The binder studied here covers a surface of the HTH-type transcriptional activator HxlR that combines a largely nonpolar helical face with nearby loops and short strands. The binder is a 64-residue miniprotein with two helices. All structures and binding effects below come from computation, not from experiment.

Target sequence: MIKWNGKEYRCPVEVGMDAISGKWKSLILWHLHEGDKRYKELERIVPGVSQKMLTQQLKEMERDGLLIRTVYPEVPPRVEYALTPLGHSAFPILKMMHDWAIDELGCEHACTRSSD

Starting binder sequence: SPSKEERIERLTKFFERAATELRELEIEQAEETGDVEEAAKIFEIRFKILLAFHEMALEYILNS

Co-folded model of the target and the binder:
Amino acid sequence: MIKWNGKEYRCPVEVGMDAISGKWKSLILWHLHEGDKRYKELERIVPGVSQKMLTQQLKEMERDGLLIRTVYPEVPPRVEYALTPLGHSAFPILKMMHDWAIDELGCEHACTRSSD
Amino acid sequence: SPSKEERIERLTKFFERAATELRELEIEQAEETGDVEEAAKIFEIRFKILLAFHEMALEYILNS
């Protein structure tokens, strides 16, 4: 029996399933730190995510107060996602993890930059 | 080149250092703002991100 974040799990695989939903959130947060993005921009820079999963991740992040979805009344309407101040506050830990992964694992593409 | 066991150990030590730093930041924020509940909320968000990273890095090591 494994306890994590107030939940009980039977094995490490179950913890990993919860954390997998967090890996796309980390990538979304990383790229939104660089600037506001439209949905299709996020879809392009978060490799391997389905539209269903991306939509769910964005809804959960909005619910948790990490980002806001803004609809600009243009023709056609422009929808953008932006980090809140709370969302921006998570970037330093992401940066530390990114640098560690590069130094220790050689994982360059785990968090893509805008020039990718 | 380090073994998978060595890489896992280094990952664990990184996680422990990062978690400790996140706790210290929580305490500092609570003292500066007086809002203990907000500091705890920010800690929880940062810690969930750290855990997601830990699981991704572990998966990478095990599959490499």

Each step mutates the parent, the best design so far, and is compared with it. Mutated residues always belong to the binder.

Problem: The starting design has no reliable pose, so its contacts are unknown. What does Arg10→Lys + Ile49→Val + Leu51→Phe do?

Solution: The combination is computed to be unfavorable, and the parent stays. The variant has no dependable pose either, so contacts cannot explain the result.

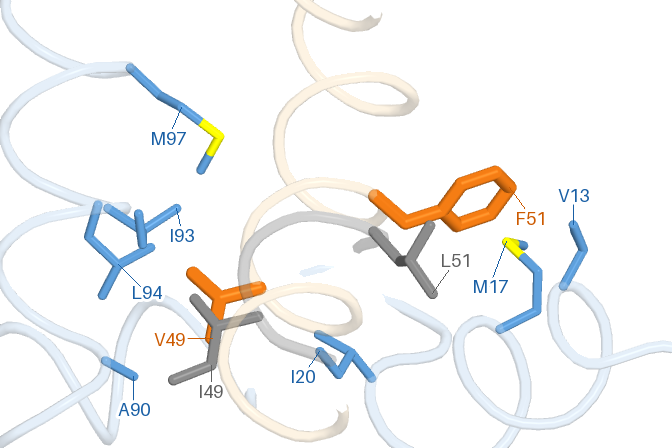
Ile49→Val and Leu51→Phe near target Met17, Ile93 and Met97, with old side chains gray, new ones orange and target residues blue. Throughout, dashed lines are the polar contacts of just the one model drawn; the text follows the consensus of the predictions, so the two can differ.

Problem: Still without known contacts, what comes of Glu21→Ile + Glu38→Val + Glu55→Lys?

Solution: Predicted affinity rises, and this becomes the parent. A credible pose appears, with Ile21 of the first helix against target Met96, while Val38 and Lys55 of the second make no lasting contact. A nonpolar side chain plausibly suits methionine better than a charged one, but removing three acids together leaves the credit uncertain.

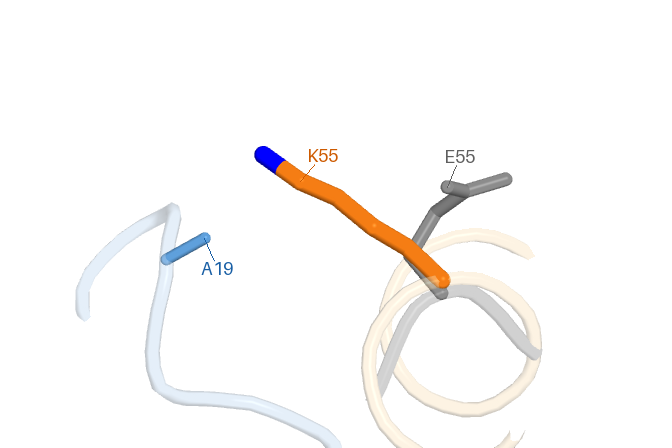
Glu55→Lys near target Ala19, with the old binder laid onto the new pose.

Problem: In the second helix, Phe53 rests on target Met97, Trp100 and Ala101, and Tyr60 on target Ile2 and Leu105. How does Phe53→Tyr + Tyr60→Met fare?

Solution: It is predicted to diminish binding greatly, and no reliable pose remains. The added hydroxyl may be costly in nonpolar surroundings, though losing the ring at 60 could also matter.

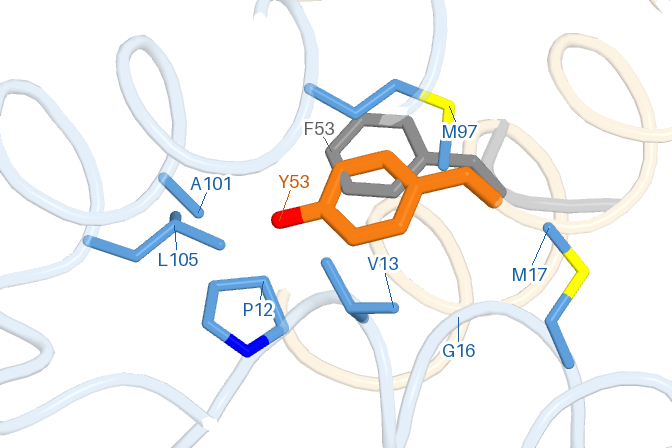
Phe53→Tyr overlaid on the parent's pose, near target Met17, Met97 and Ala101.

Problem: Ile21 touches target Met96, and Phe53 sits against target Met97, Trp100 and Ala101. What about Ile21→Arg + Phe53→His?

Solution: The pair is expected to hurt badly. The binder can no longer be placed with confidence, probably because two greasy contacts are handed to polar side chains.

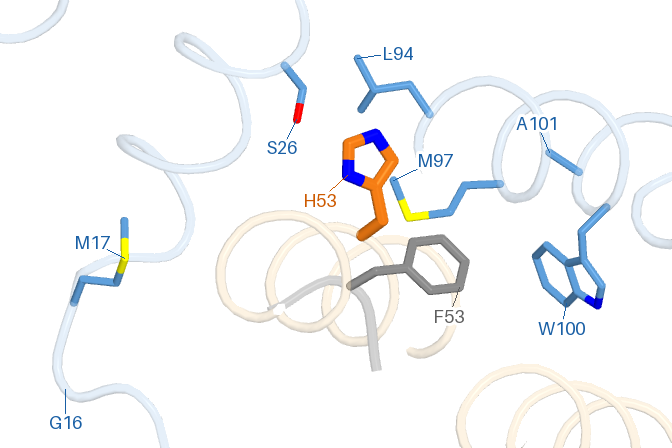
Phe53→His among target Met17, Met97 and Trp100.

Problem: Arg46 hydrogen-bonds to the backbone of target Ser89 and leans on that residue and target Ile93. Ala52 touches target Ile20, and Tyr60 target Ile2 and Leu105. What follows from Arg46→Gln + Ala52→Gly + Tyr60→Glu?

Solution: Predicted affinity falls, and the pose becomes uncertain. Glycine tends to loosen helices, and all three side chains shrink, so several causes are possible.

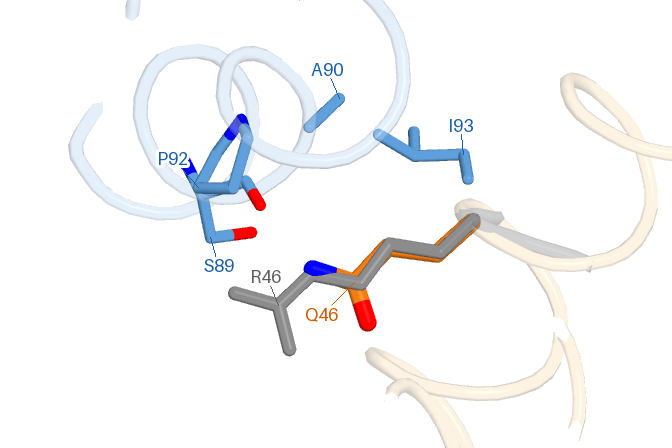
Arg46→Gln overlaid on the parent's pose, beside target Ser89 and Ile93.

Problem: Arg7 grazes target Glu104 and Leu105, Leu50 meets target Ile93, and Phe53 keeps its three partners. What is the effect of Arg7→Lys + Leu50→Met + Phe53→Leu?

Solution: These conservative-looking swaps are computed to be highly unfavorable, leaving no trustworthy pose. Leucine may fill the space at 53 less well than a flat ring, although that mutation is not isolated.

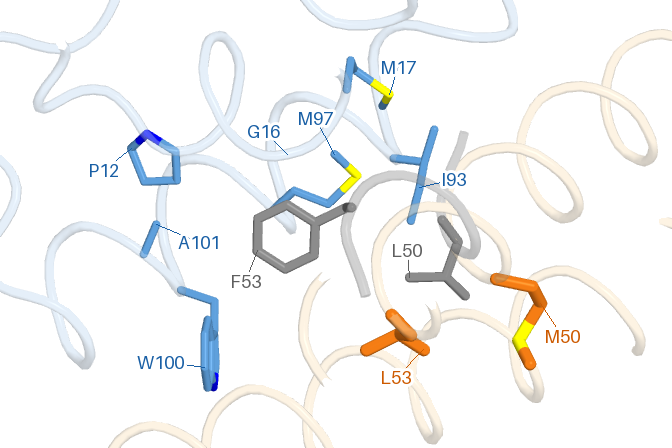
Phe53→Leu and Leu50→Met overlaid on the parent's pose, near target Ile93, Met97 and Trp100.

Problem: Arg10 forms a salt bridge with target Glu104, Phe14 lies on target Met96, Met97 and Trp100, and Leu50 on target Ile93. How does Arg10→Asn + Phe14→Val + Leu50→Ile compare?

Solution: It is expected to reduce affinity sharply, and the pose is lost. Asparagine cannot supply the charge and valine is much smaller than phenylalanine, so the first helix likely gives up two holds at once.

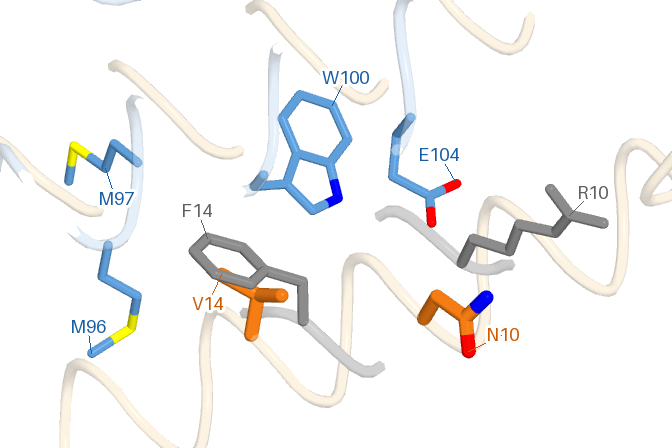
Phe14→Val and Arg10→Asn facing target Met96, Met97, Trp100 and Glu104.

Problem: Leu25 has no consistent target partner, while Ile45 touches target Leu66 and Leu86. What does Leu25→Met + Ile45→Phe bring?

Solution: The pair is predicted to boost binding greatly and is carried forward. Met25 reaches target Pro92, and Phe45 adds target Ala90 to the two leucines. Elsewhere binder Met56 gains target Trp4, while binder Ile42 loses target Leu86 and Phe53 loses target Ala101. Broader nonpolar coverage probably explains the gain, which either mutation or both may supply.

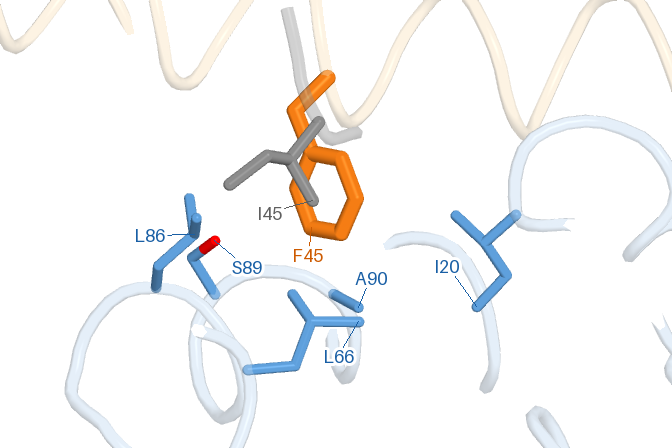
Ile45→Phe beside target Leu66, Leu86 and Ala90.

Problem: Arg46 still holds target Ser89 and Ile93, and Tyr60 target Ile2 and Leu105. What happens with Arg46→Gln + Tyr60→Glu?

Solution: This is expected to hurt, so the parent stays. Gln46 keeps the backbone hydrogen bond and the Ile93 contact, though not the packing against Ser89. Glu60 finds no regular partner, which suggests that tyrosine's contacts are surrendered for nothing in this pose.

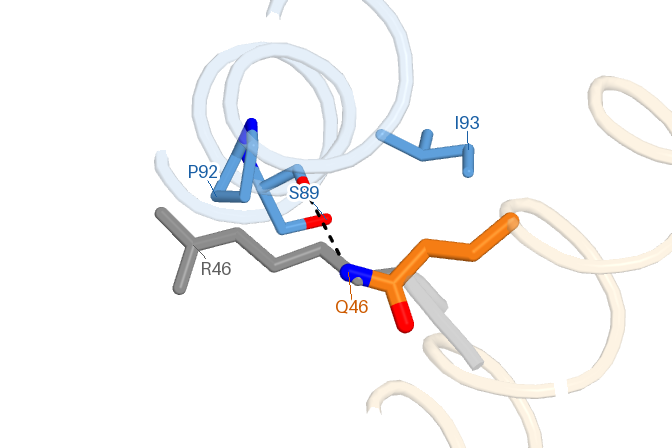
Arg46→Gln next to target Ser89, Pro92 and Ile93.

Problem: Met56 lies against target Trp4 and Val15, and Tyr60 against target Ile2 and Leu105. Where does Met56→Ser + Tyr60→Glu lead?

Solution: The pair is expected to enhance affinity and enters the parent. The pose shifts: Ser56 hydrogen-bonds to the backbone of target Gly16 and Asp18, and Glu60 lies along target Trp4 and Lys7, forming a salt bridge with the lysine. Since Glu60 had no partner in the previous step, the small serine may let the helix settle where the acid becomes useful.

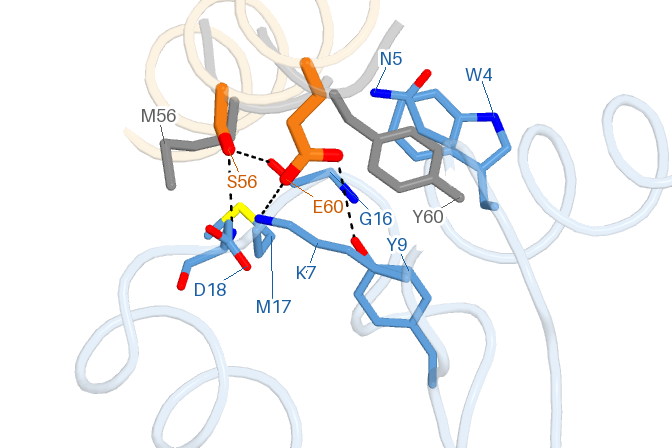
Tyr60→Glu and Met56→Ser near target Trp4, Lys7, Gly16 and Asp18, with the old binder laid onto the new pose.

Problem: Val38 makes no sustained target contact, and Ala57 just brushes target Gly16. What does Val38→Glu + Ala57→Ile change?

Solution: Predicted affinity holds about level, and the parent is kept. Glu38 also lacks a partner, Ile57 touches target Gly16 and Trp100, and binder Arg10 gains packing against target Glu104. The contacts do not explain why these additions bring no gain.

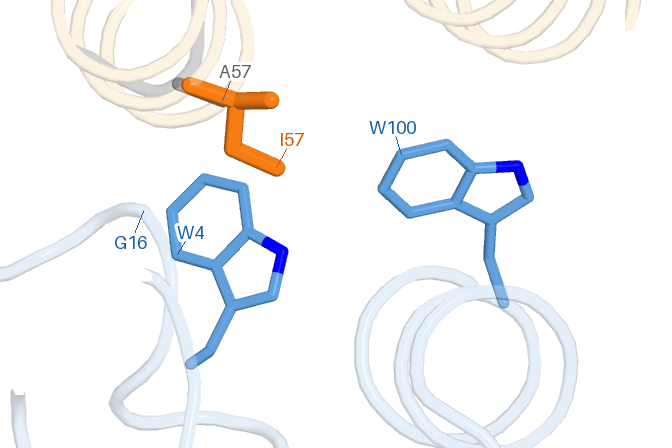
Ala57→Ile near target Trp4, Gly16 and Trp100.

Problem: Arg7 skims target Asn5 and Glu104, Arg46 bonds to the target's Ser89 backbone, and both Arg46 and Leu50 touch target Ile93. How does Arg7→Lys + Arg46→Lys + Leu50→Phe do?

Solution: Predicted affinity falls steeply, with no convincing pose. Charge is conserved, so shape may be at fault: lysine could miss the hydrogen bond, or phenylalanine could crowd Ile93.

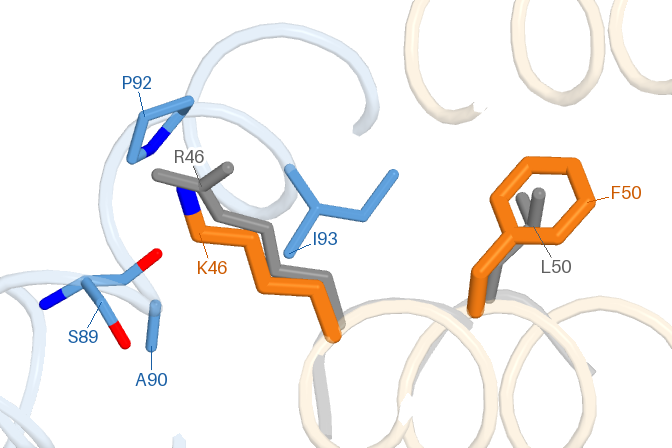
Arg46→Lys and Leu50→Phe overlaid on the parent's pose, near target Ser89 and Ile93.

Problem: Neither Ala19 nor Glu32, both in the first helix, regularly touches the target. What results from Ala19→Tyr + Glu32→Lys?

Solution: The pair is computed to be roughly neutral and is not adopted. Both new residues also stay clear of the target, which likely explains the tolerance for added bulk and reversed charge.

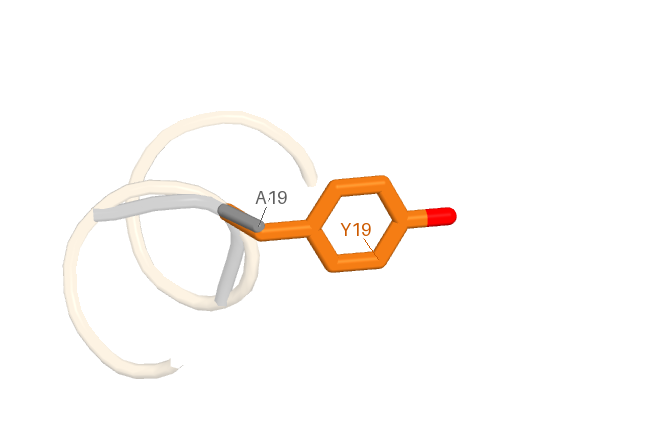
Ala19→Tyr, with no target residue close enough to draw.

Problem: Phe53 now contacts target Met17, Met97 and Trp100, Ser56 bonds to the backbone of target Gly16 and Asp18, and Ile61 touches target Trp4. What of Phe53→Met + Ser56→His + Ile61→Asn?

Solution: The set is predicted to diminish binding severely, and no pose can be trusted. Losing the ring, enlarging the serine and putting a polar group beside tryptophan could each contribute.

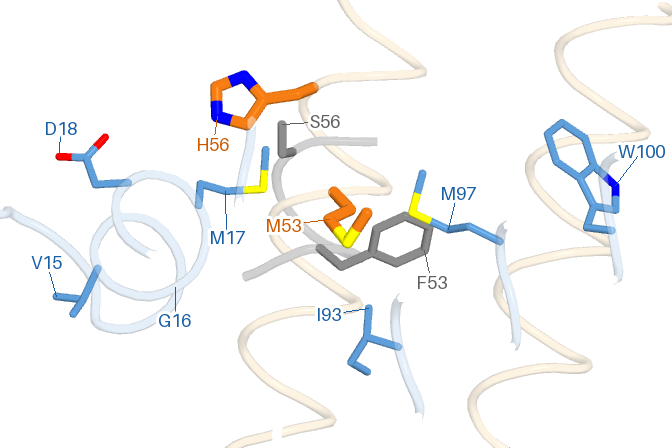
Phe53→Met and Ser56→His near target Gly16, Met17, Asp18 and Met97.

Problem: Phe45 covers target Leu66, Leu86 and Ala90, while Glu60 touches target Trp4 and pairs with target Lys7. How does Phe45→Tyr + Glu60→His turn out?

Solution: It is computed to be unfavorable. The pose moves, Tyr45 keeps Leu66 and Ala90 but loses Leu86, and His60 has no stable partner. The missing salt bridge and a hydroxyl near leucines are both plausible costs.

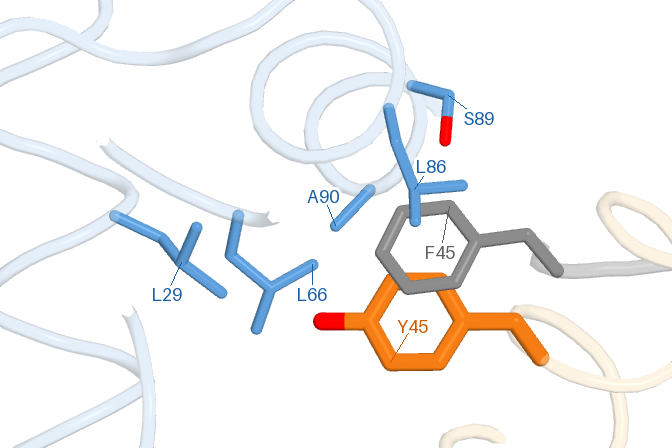
Phe45→Tyr near target Leu66, Leu86 and Ala90.

Problem: Arg17 only grazes target Trp100, and Arg46 engages the target's Ser89 backbone and Ile93. What does Arg17→Glu + Arg46→Gln do?

Solution: Little change in affinity is expected, and the parent stands. Glu17 has no steady partner, Gln46 preserves both interactions, and binder Arg10 gains packing on target Glu104. Position 46 therefore seems to need a hydrogen-bond donor that reaches the backbone more than a positive charge.

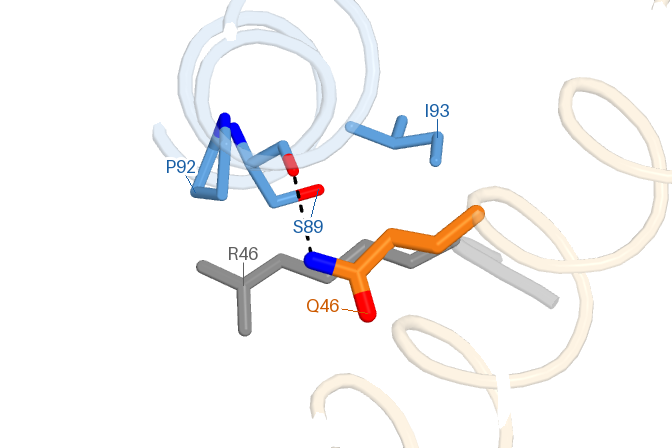
Arg46→Gln alongside target Ser89 and Ile93.

Problem: With Arg46 on target Ser89 and Ile93, and Phe53 on target Met17, Met97 and Trp100, what does Arg46→Ile + Phe53→Ile yield?

Solution: It is expected to reduce affinity drastically, and the pose is no longer dependable. An isoleucine side chain offers neither a hydrogen bond at 46 nor a broad ring at 53, and either loss may matter.

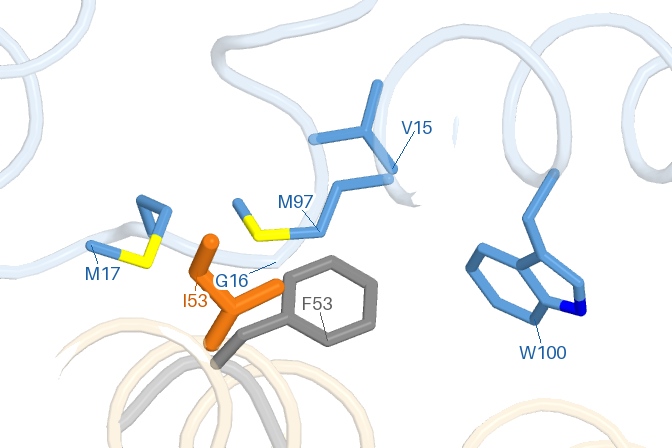
Phe53→Ile overlaid on the parent's pose, near target Met17, Met97 and Trp100.

Problem: From those same contacts, how does Arg46→Ile + Phe53→Leu fare?

Solution: Predicted affinity again falls far below the parent's, without a reliable pose. Changing the branching at 53 brings no rescue, though the shared Ile46 could be responsible in both steps.

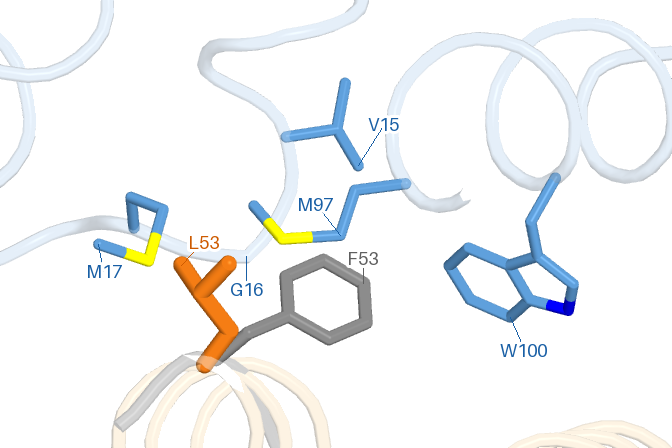
Phe53→Leu overlaid on the parent's pose, near target Met17, Met97 and Trp100.

Problem: Arg10 pairs with target Glu104, and Ala52 lightly touches target Gly16 and Met17. What comes of Arg10→Val + Ala52→Leu?

Solution: The pair is expected to hurt greatly, leaving the binder's placement uncertain. Valine cannot form the salt bridge, and leucine may be too large so near the target's loop.

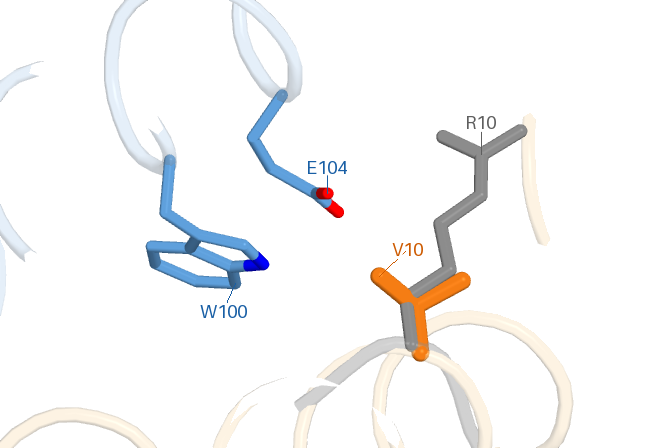
Arg10→Val overlaid on the parent's pose, facing target Trp100 and Glu104.

The best design carries Glu21→Ile + Leu25→Met + Glu38→Val + Ile45→Phe + Glu55→Lys + Met56→Ser + Tyr60→Glu. It has a confidently modelled interface and is predicted to bind far better than the start.

Final binder sequence: SPSKEERIERLTKFFERAATILREMEIEQAEETGDVEVAAKIFEFRFKILLAFHKSALEEILNS

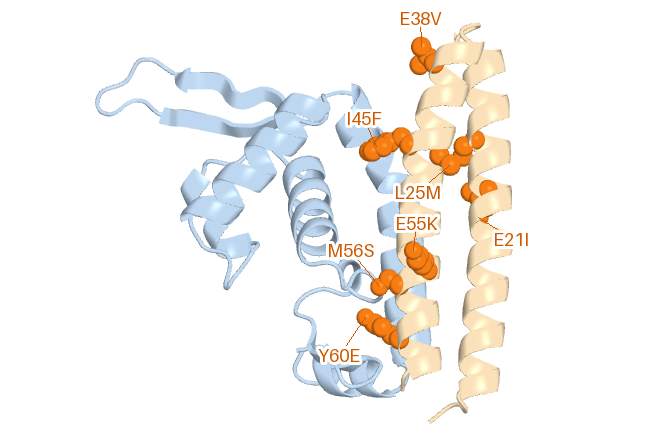
The whole final complex, with the target pale blue, the binder pale orange and side chains that differ from the start as orange spheres.

The predictions favor broad nonpolar coverage of the target's helical face. Binder Phe14 and Phe53 share target Met97 and Trp100, and Phe45 covers target Leu66, Leu86 and Ala90. Around them, binder Leu11, Ile21, Leu22, Met25, Ile42, Ile49 and Leu50 supply flexible or branched nonpolar contacts, while Ile61 meets target Trp4.

They also favor a few matched polar groups: binder Arg10 for target Glu104, arginine or glutamine at 46 for the target's Ser89 backbone, and Ser56 together with Glu60 for the target's Gly16 and Asp18 backbone and Lys7. Binder positions 19, 32 and 38 appear tolerant.

The predictions argue against replacing Phe53, shrinking Phe14, putting polar groups on the nonpolar patches, or removing the salt bridges and backbone hydrogen bonds. Every step changed several residues, so these preferences are inferences from combinations.